# Antibody side chains at a loop of the ribonuclease P protein

A cysteine, set between a glycine and a glutamate in a surface loop, distinguished this site on the ribonuclease P protein component of Synechococcus sp. The binder was an antibody Fv.

Target sequence: MLPAPYRLRDRRAFQALYQAGQRRSGAGLILLFQPMPAGCEGIPSQVGLVIGKKVSKSAVKRNRLRRRLREILRPLCPNLKPGYRLLLISKPNLLTYKWPELQAEVHRLLQKADLLVSPSPDPEPS

Starting design: VH: QVQLVQSGAEVKKPGASVKVSCKASGYTFTDSAIHWVRQAPGQGLEWMGYIDTKRGTPKYAQNFQDRVTMTRDTSISTAYMELSRLRSDDTAVYYCARLELSDSDEIRIYWGQGTTVTVSS VL: DIVMSQSPSSLSASVGDRVTITCKSSQSLFDSINKEYALAWYQQKPGKSPKLLIYWASRLQSGVPDRFSGSGSGTDFTLTISSLQPEDFATYYCQQLDGGHTFGQGTKLEIK

Predicted complex (target, then binder):
């Protein structure tokens, strides 16, 4: 799984995202996102994945897709805008994506949501 | 075990500046903001601002906006707070603090030990 | 910045008493997205850093005794200690978390 600070785990957070999260749709994925509760400024954003049985009846295929999405997300998580909760929901056609297409789809949705940031250079300490 | 260790006590004259350091260990430094809070003798807590340690972007309390600078050095996991044009009413204990959100959505706060700054002529 | 007003500024009580401390914000602290109130309560003993008791107005921090509770809505919030213990001698602060992170001025609780 993703490193602990980047994992969305709370069942209530999933429910809140479904009920009131902002939505961006792509060809193979849906992104839901919303700010974390007050006081969480600077806390790393949390990411969850949903791959339902309508994507595939095969648990093996669903788990493989989950692993591929985690590997794409792992280097991106440090570059997410902090203080958000995100949920990526797979559409059935995502199973047919090759690696470059899958990577591009994830990146495009995060950019469309303005959730990617560039690190600033360290200031010059004395 | 998360730990924030601050620099030692300072004695300053009015008009000078002070720079307090806060060295973090036991977690990934860029995974949370560092807040600064001060407390004058016999007085309440006063929030001064925070710095987003990944981006290096500060947010300052209105009362300190024109005198405070918050920075960090990610290579040594250290945050800094510099307060300029010191006055006698800046005499206080200065704390750094880190906020964490646990897996079960519990807020945890880790405080530095505090740094006493005394401003006197 | 949101102004936080705490009352009383000091309070004397006996072991076993029920104690209430109030906090009022200059504007609503309701987060309609997360359905939480952006308010925290801290305990501070002399020479020590503050200890978080309650976050999001009513959620008790792990390890804090259940005699502590928080309530309130909108602009008006209350910290309650249901049966005061000798170790509860301290100063208590509220803090808004809705931008600016300002504190109330504190309430000093003395045990008779």
């Amino acid at each position: 799984m993703l490193p602990a600070p980047y994992r969305l785990r709370d069942r209530r957070a999933f429910q809140a995202l479904y009920q009131a999260g902002q939505r961006r749709s792509g060809a193979g994925l849906i992104l839901l996102f919303q700010p974390m509760p007050a006081g969480c400024e600077g806390i790393p954003s949390q990411v969850g994945l949903v791959i339902g049985k309508k994507v595939s009846k095969s648990a093996v295929k669903r788990n493989r897709l989950r692993r591929r999405l985690r590997e794409i997300l792992r280097p991106l998580c440090p570059n997410l805008k902090p203080g958000y909760r995100l949920l990526l929901i797979s559409k059935p056609n995502l199973l047919t994506y090759k690696w470059p297409e899958l990577q591009a789809e994830v990146h495009r949705l995060l950019q469309k949501a303005d959730l990617l940031v560039s690190p600033s250079p360290d200031p010059e300490p004395s | 075990q998360v730990q924030l260790v601050q620099s030692g006590a300072e004695v300053k004259k009015p008009g000078a500046s002070v720079k307090v350091s806060c060295k973090a260990s036991g977690y990934t430094f860029t995974d949370s903001a560092i807040h600064w809070v001060r407390q004058a003798p016999g007085q309440g807590l006063e929030w001064m601002g925070y710095i987003d340690t990944k981006r290096g972007t500060p947010k300052y309390a209105q009362n300190f906006q024109d005198r405070v600078t918050m920075t960090r050095d990610t290579s040594i996991s250290t945050a800094y707070m510099e307060l300029s044009r010191l006055r006698s009413d800046d005499t206080a204990v200065y704390y750094c603090a880190r906020l964490e959100l646990s897996d079960s959505d519990e807020i945890r706060i880790y405080w530095g030990q505090g740094t006493t700054v005394t401003v006197s002529s | 910045d949101i102004v936080m007003s705490q009352s009383p500024s000091s309070l004397s009580a006996s072991v076993g008493d029920r104690v209430t401390i109030t906090c009022k914000s200059s504007q609503s602290l309701f987060d309609s997205i997360n359905k939480e109130y952006a308010l925290a309560w801290y305990q501070q003993k002399p020479g020590k850093s503050p200890k978080l008791l309650i976050y999001w107005a009513s959620r008790l921090q792990s390890g804090v005794p259940d005699r502590f509770s928080g309530s309130g809505s909108g602009t008006d919030f209350t910290l309650t200690i249901s049966s005061l213990q000798p170790e509860d001698f301290a100063t208590y602060y509220c803090q808004q978390l809705d931008g600016g992170h300002t504190f109330g001025q504190g309430t000093k609780l003395e045990i008779k």

All structures and binding effects here were computed, so experiments might show something different. Each mutant was compared with the template, meaning the best design up to that point. Binder residues carry the prefix VH or VL, and unprefixed residues belong to the target. Numbering runs sequentially along each chain and follows no antibody scheme.

## 1. VL R59H

VL R59, in CDR-L2, lay near the target's R12, another positive charge. Upon mutation to histidine, the complex was predicted to form about as readily, and the template was kept. The histidine made no persistent target contact. Removing the like-charge pairing brought no clear benefit, which suggested that it had cost little.

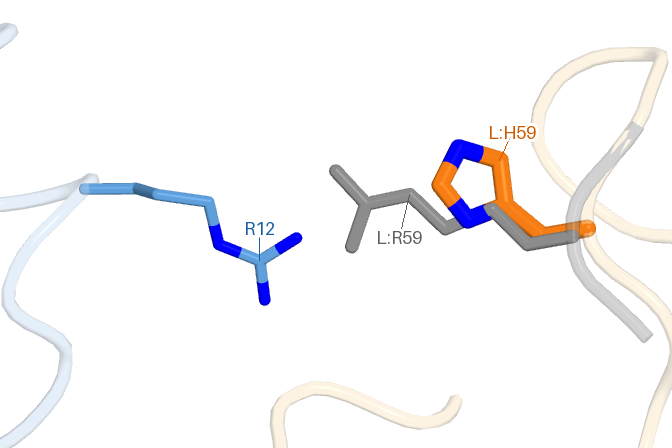
VL R59H beside R12, with the old side chain in gray, the new one in orange and the target in blue. Each close-up shows one of several predicted models, with close polar atoms joined by dashes; the text goes by what most predictions agree on, which may be fewer bonds.

## 2. VH D103W

VH D103, in CDR-H3, rested against R9 and formed a salt bridge with it. Predicted binding with tryptophan there worsened greatly, so the aspartate stayed. The mutant could not be placed reliably on the target. Loss of the charge pair, the bulk of the indole ring, or both may have been responsible.

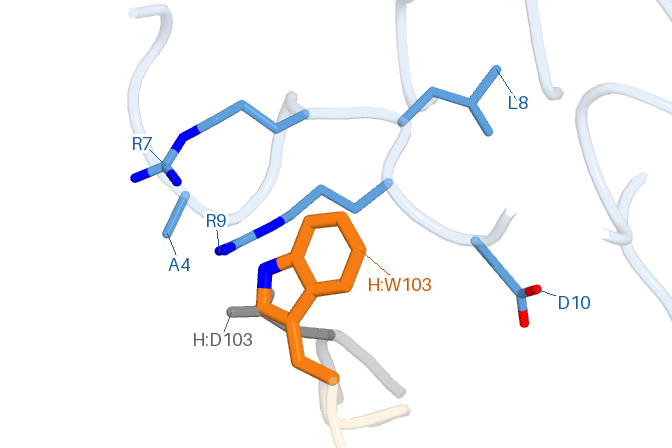
VH D103W laid onto the template's pose, near R7, L8, R9 and D10.

## 3. VH L101Q

VH L101, also in CDR-H3, lay against C40 and I43. The binder carrying glutamine instead fell far short of the template in predicted binding and was set aside. Its position on the target was uncertain. A polar amide was probably a poor substitute for leucine against these nonpolar side chains.

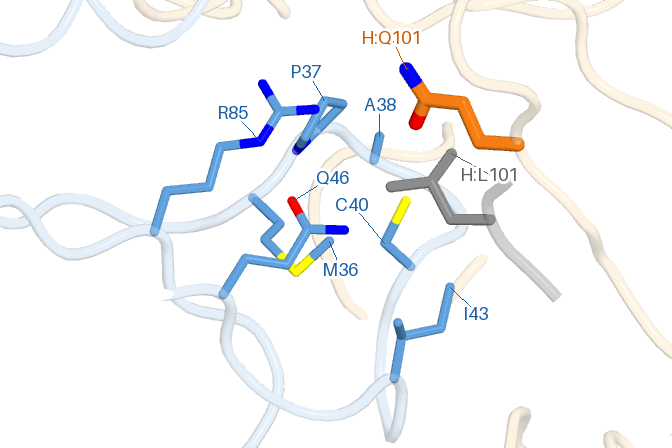
VH L101Q among target residues including P37, C40 and I43.

## 4. VL D31Y

VL D31, in CDR-L1, only grazed M36, P37 and A38. Once the binder took on tyrosine there, its modelled engagement with the target was enhanced, and this mutant became the template.

The tyrosine covered P37 and A38 and hydrogen-bonded to the M36 backbone. Nearby, VH I107 met C40, VL H101 met G39, and VL L97 gained a backbone-to-backbone hydrogen bond with G39, although some other contacts lapsed. Tyrosine plausibly suited this stretch because it offered both a broad face for proline and alanine and a polar group for the exposed backbone.

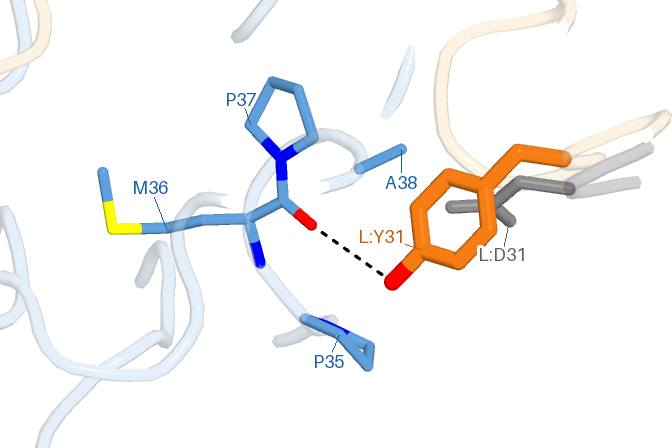
VL D31Y alongside P35, M36, P37 and A38.

## 5. VL L97H

VL L97, in CDR-L3, touched A38 in addition to its backbone bond with G39. For the histidine mutant, computed binding was far lower, and leucine was retained. No dependable bound arrangement emerged. A rigid, polar ring may have fitted badly where the two backbones came so close.

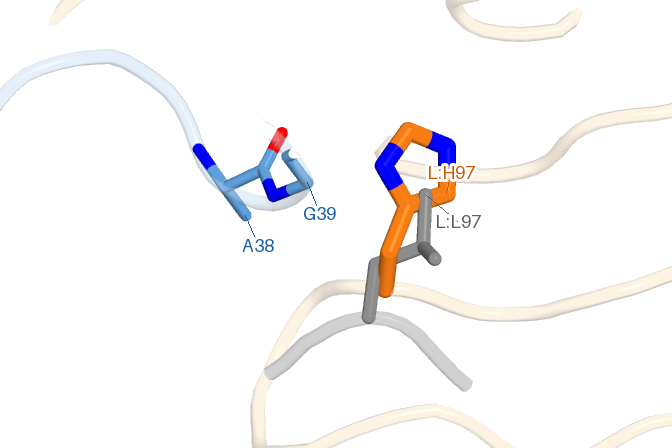
VL L97H next to A38 and G39.

## 6. VH I107T

VH I107, in CDR-H3, leaned on C40. With threonine in its place, the complex was expected to be much less stable, and the template stood. The mutant's pose was too uncertain for its contacts to be read. Threonine kept the branching of isoleucine but was smaller and more polar, suggesting a need for nonpolar bulk, either against the cysteine or in support of CDR-H3 itself.

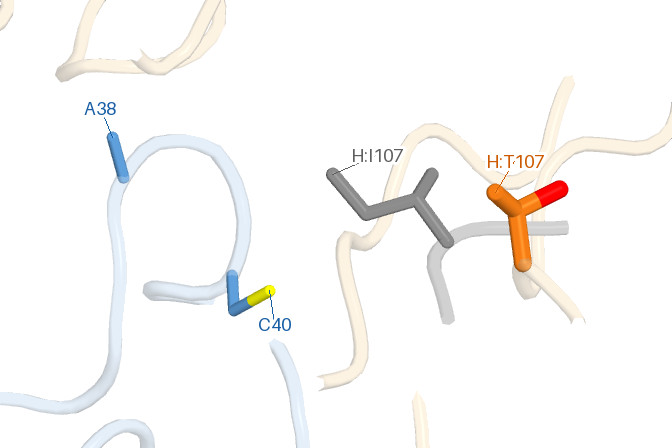
VH I107T superimposed on the template's pose, with A38 and C40.

## 7. VH D31A

VH D31, in CDR-H1, sat against P5. After mutation to alanine, the modelled complex formed about as readily, and the change was not adopted. Alanine still reached P5, so the carboxylate apparently contributed little.

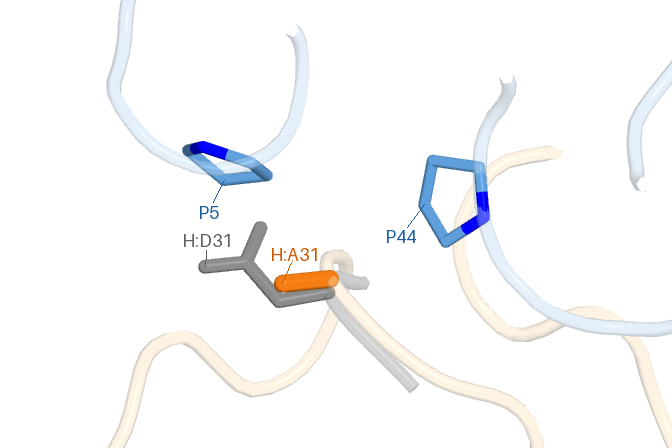
VH D31A near P5 and P44.

## 8. VH R55D

VH R55, in CDR-H2, lay along V117 and hydrogen-bonded to the S118 backbone. Predicted binding with aspartate worsened, and the template kept its arginine. The mutant replaced those contacts with a backbone hydrogen bond to S120, and among other shifts VH K54 left P78. The short, acidic side chain probably could not cover V117, nor could it donate a hydrogen bond to a backbone carbonyl.

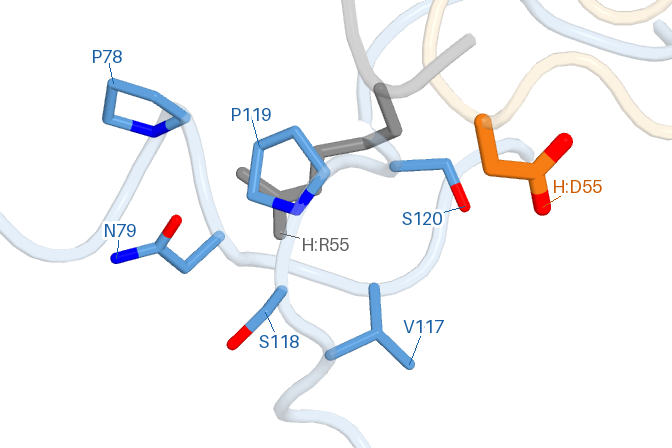
VH R55D with P78, N79 and the stretch from V117 to S120.

## 9. VH D31Y

VH D31, still in contact with P5, was changed to tyrosine. This binder outperformed the template in predicted binding and replaced it. The tyrosine also touched P5, while VH I107 lost its contact with C40, so the contacts alone did not explain the gain. An aromatic face may have matched the proline ring better than aspartate or alanine did.

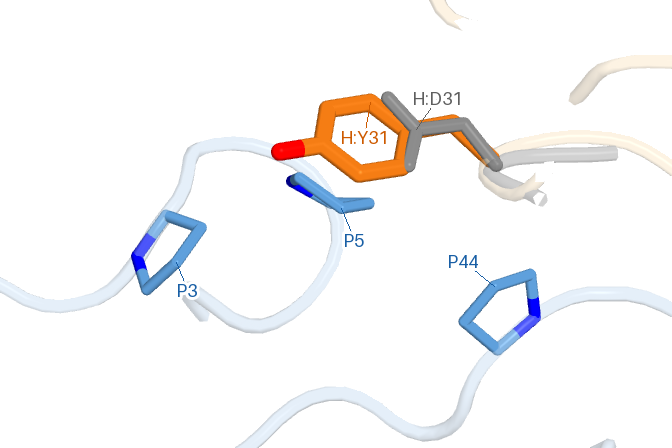
VH D31Y near P3, P5 and P44.

## 10. VH R55H

VH R55 still met V117 and the S118 backbone. When the binder took on histidine there, its engagement was predicted to be enhanced, and the mutation was carried forward.

Histidine stayed against V117 and hydrogen-bonded to the P78 backbone. Elsewhere, VH Y31 reached Y6 and VH I107 returned to C40, while VH S104 lost a backbone hydrogen bond to R12. Unlike aspartate, the imidazole ring combined a hydrogen bond with cover for the valine, and it may have done so more snugly than the long, flexible arginine.

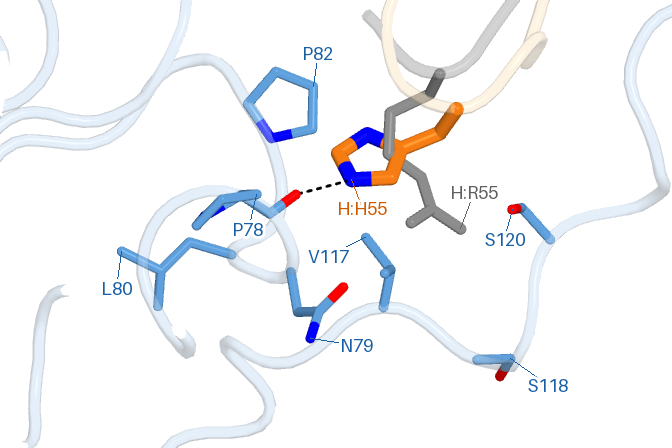
VH R55H among target residues including P78, P82, V117 and S118.

## 11. VH Y31H

VH Y31 now lay against both P5 and Y6. For the histidine mutant, computed binding was roughly steady, and tyrosine remained in the template. Histidine touched only P5. The Y6 contact therefore seemed dispensable, at least while a ring faced the proline.

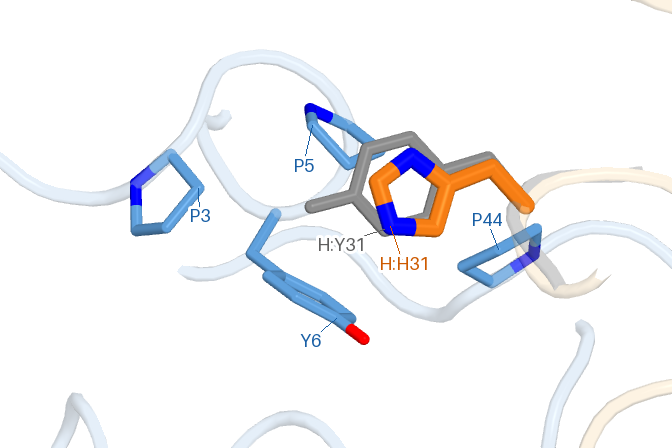
VH Y31H with P3, P5, Y6 and P44.

## 12. VL I33L

VL I33, in CDR-L1, rested on Q34 and P35. With leucine substituted, the complex was expected to be less stable, so isoleucine stayed. Leucine kept only P35. The hydrogen bond from VL Y31 to M36 also disappeared, as did the contacts of VH L101 with P37 and VH Y50 with G42. Since the two side chains were isomers, shape was the likely cause: moving the branch point may have altered how the target loop was seated.

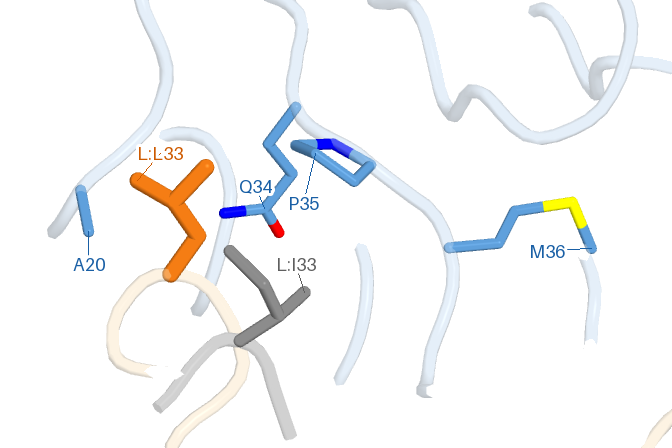
VL I33L beside A20, Q34, P35 and M36.

## 13. VH Y31N

VH Y31, the partner of P5 and Y6, was replaced by asparagine. Upon this mutation, the complex was predicted to form less readily, and the template was unchanged. Asparagine reached only P5, and VL H101 lost contact with G39. Histidine had also given up Y6 without a clear penalty, so the missing aromatic ring was the likelier explanation.

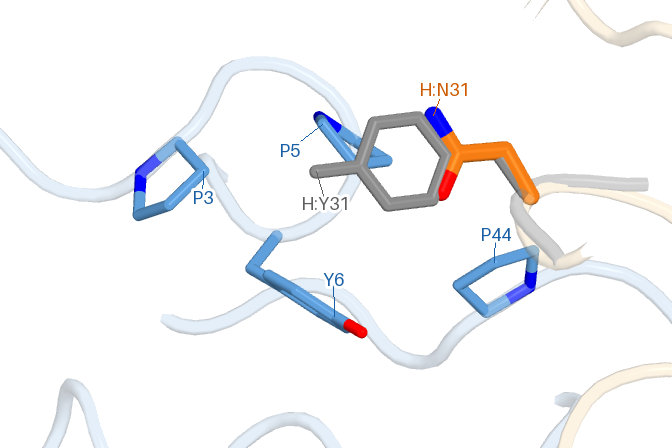
VH Y31N with P3, P5, Y6 and P44.

## 14. VL L97K

VL L97 contacted A38 and shared a backbone hydrogen bond with G39. Modelled binding with lysine worsened sharply, and the mutation was dropped. Lysine touched G39 but kept neither original interaction. Contacts shifted elsewhere too, including losses at C40 and P82. Taken with the histidine mutant, this suggested that the position tolerated polar or charged side chains poorly.

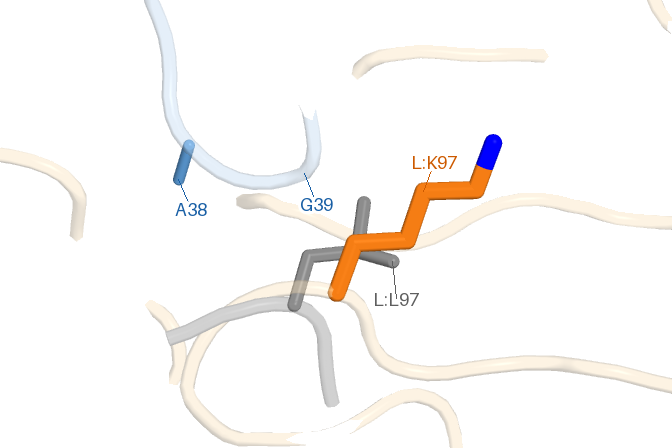
VL L97K next to A38 and G39.

## The resulting design and its interface

The best design carried VL D31Y, VH D31Y and VH R55H. Its predicted binding ranked far above that of the starting design, and its interface was modelled with confidence.

Final design: VH: QVQLVQSGAEVKKPGASVKVSCKASGYTFTYSAIHWVRQAPGQGLEWMGYIDTKHGTPKYAQNFQDRVTMTRDTSISTAYMELSRLRSDDTAVYYCARLELSDSDEIRIYWGQGTTVTVSS VL: DIVMSQSPSSLSASVGDRVTITCKSSQSLFYSINKEYALAWYQQKPGKSPKLLIYWASRLQSGVPDRFSGSGSGTDFTLTISSLQPEDFATYYCQQLDGGHTFGQGTKLEIK

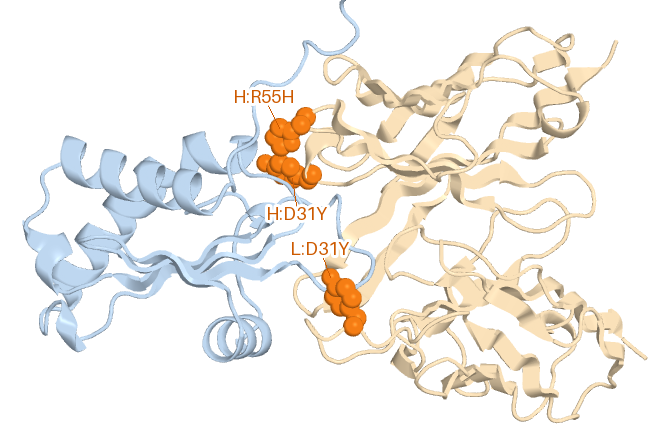
The whole final complex, with the target in pale blue, the binder in pale orange and side chains that differ from the start as orange spheres.

The predictions favored a binder that surrounded the target loop from P35 to I43 with nonpolar and aromatic side chains while hydrogen-bonding to its backbone. That meant VH L101 and VH I107 at C40, VL L97 at A38 and G39, tyrosine at VL 31 over P37, and isoleucine in preference to leucine at VL 33. Around this core, they favored an aspartate at VH 103 to pair with R9, a tyrosine or histidine ring at VH 31 against P5, and histidine at VH 55 between P78 and V117.

The changes to avoid, by the same predictions, were polar or charged replacements at VH 101, VH 107 and VL 97, and a bulky neutral ring in place of the salt bridge at VH 103. Aspartate at VH 55 and asparagine at VH 31 carried smaller but plain penalties.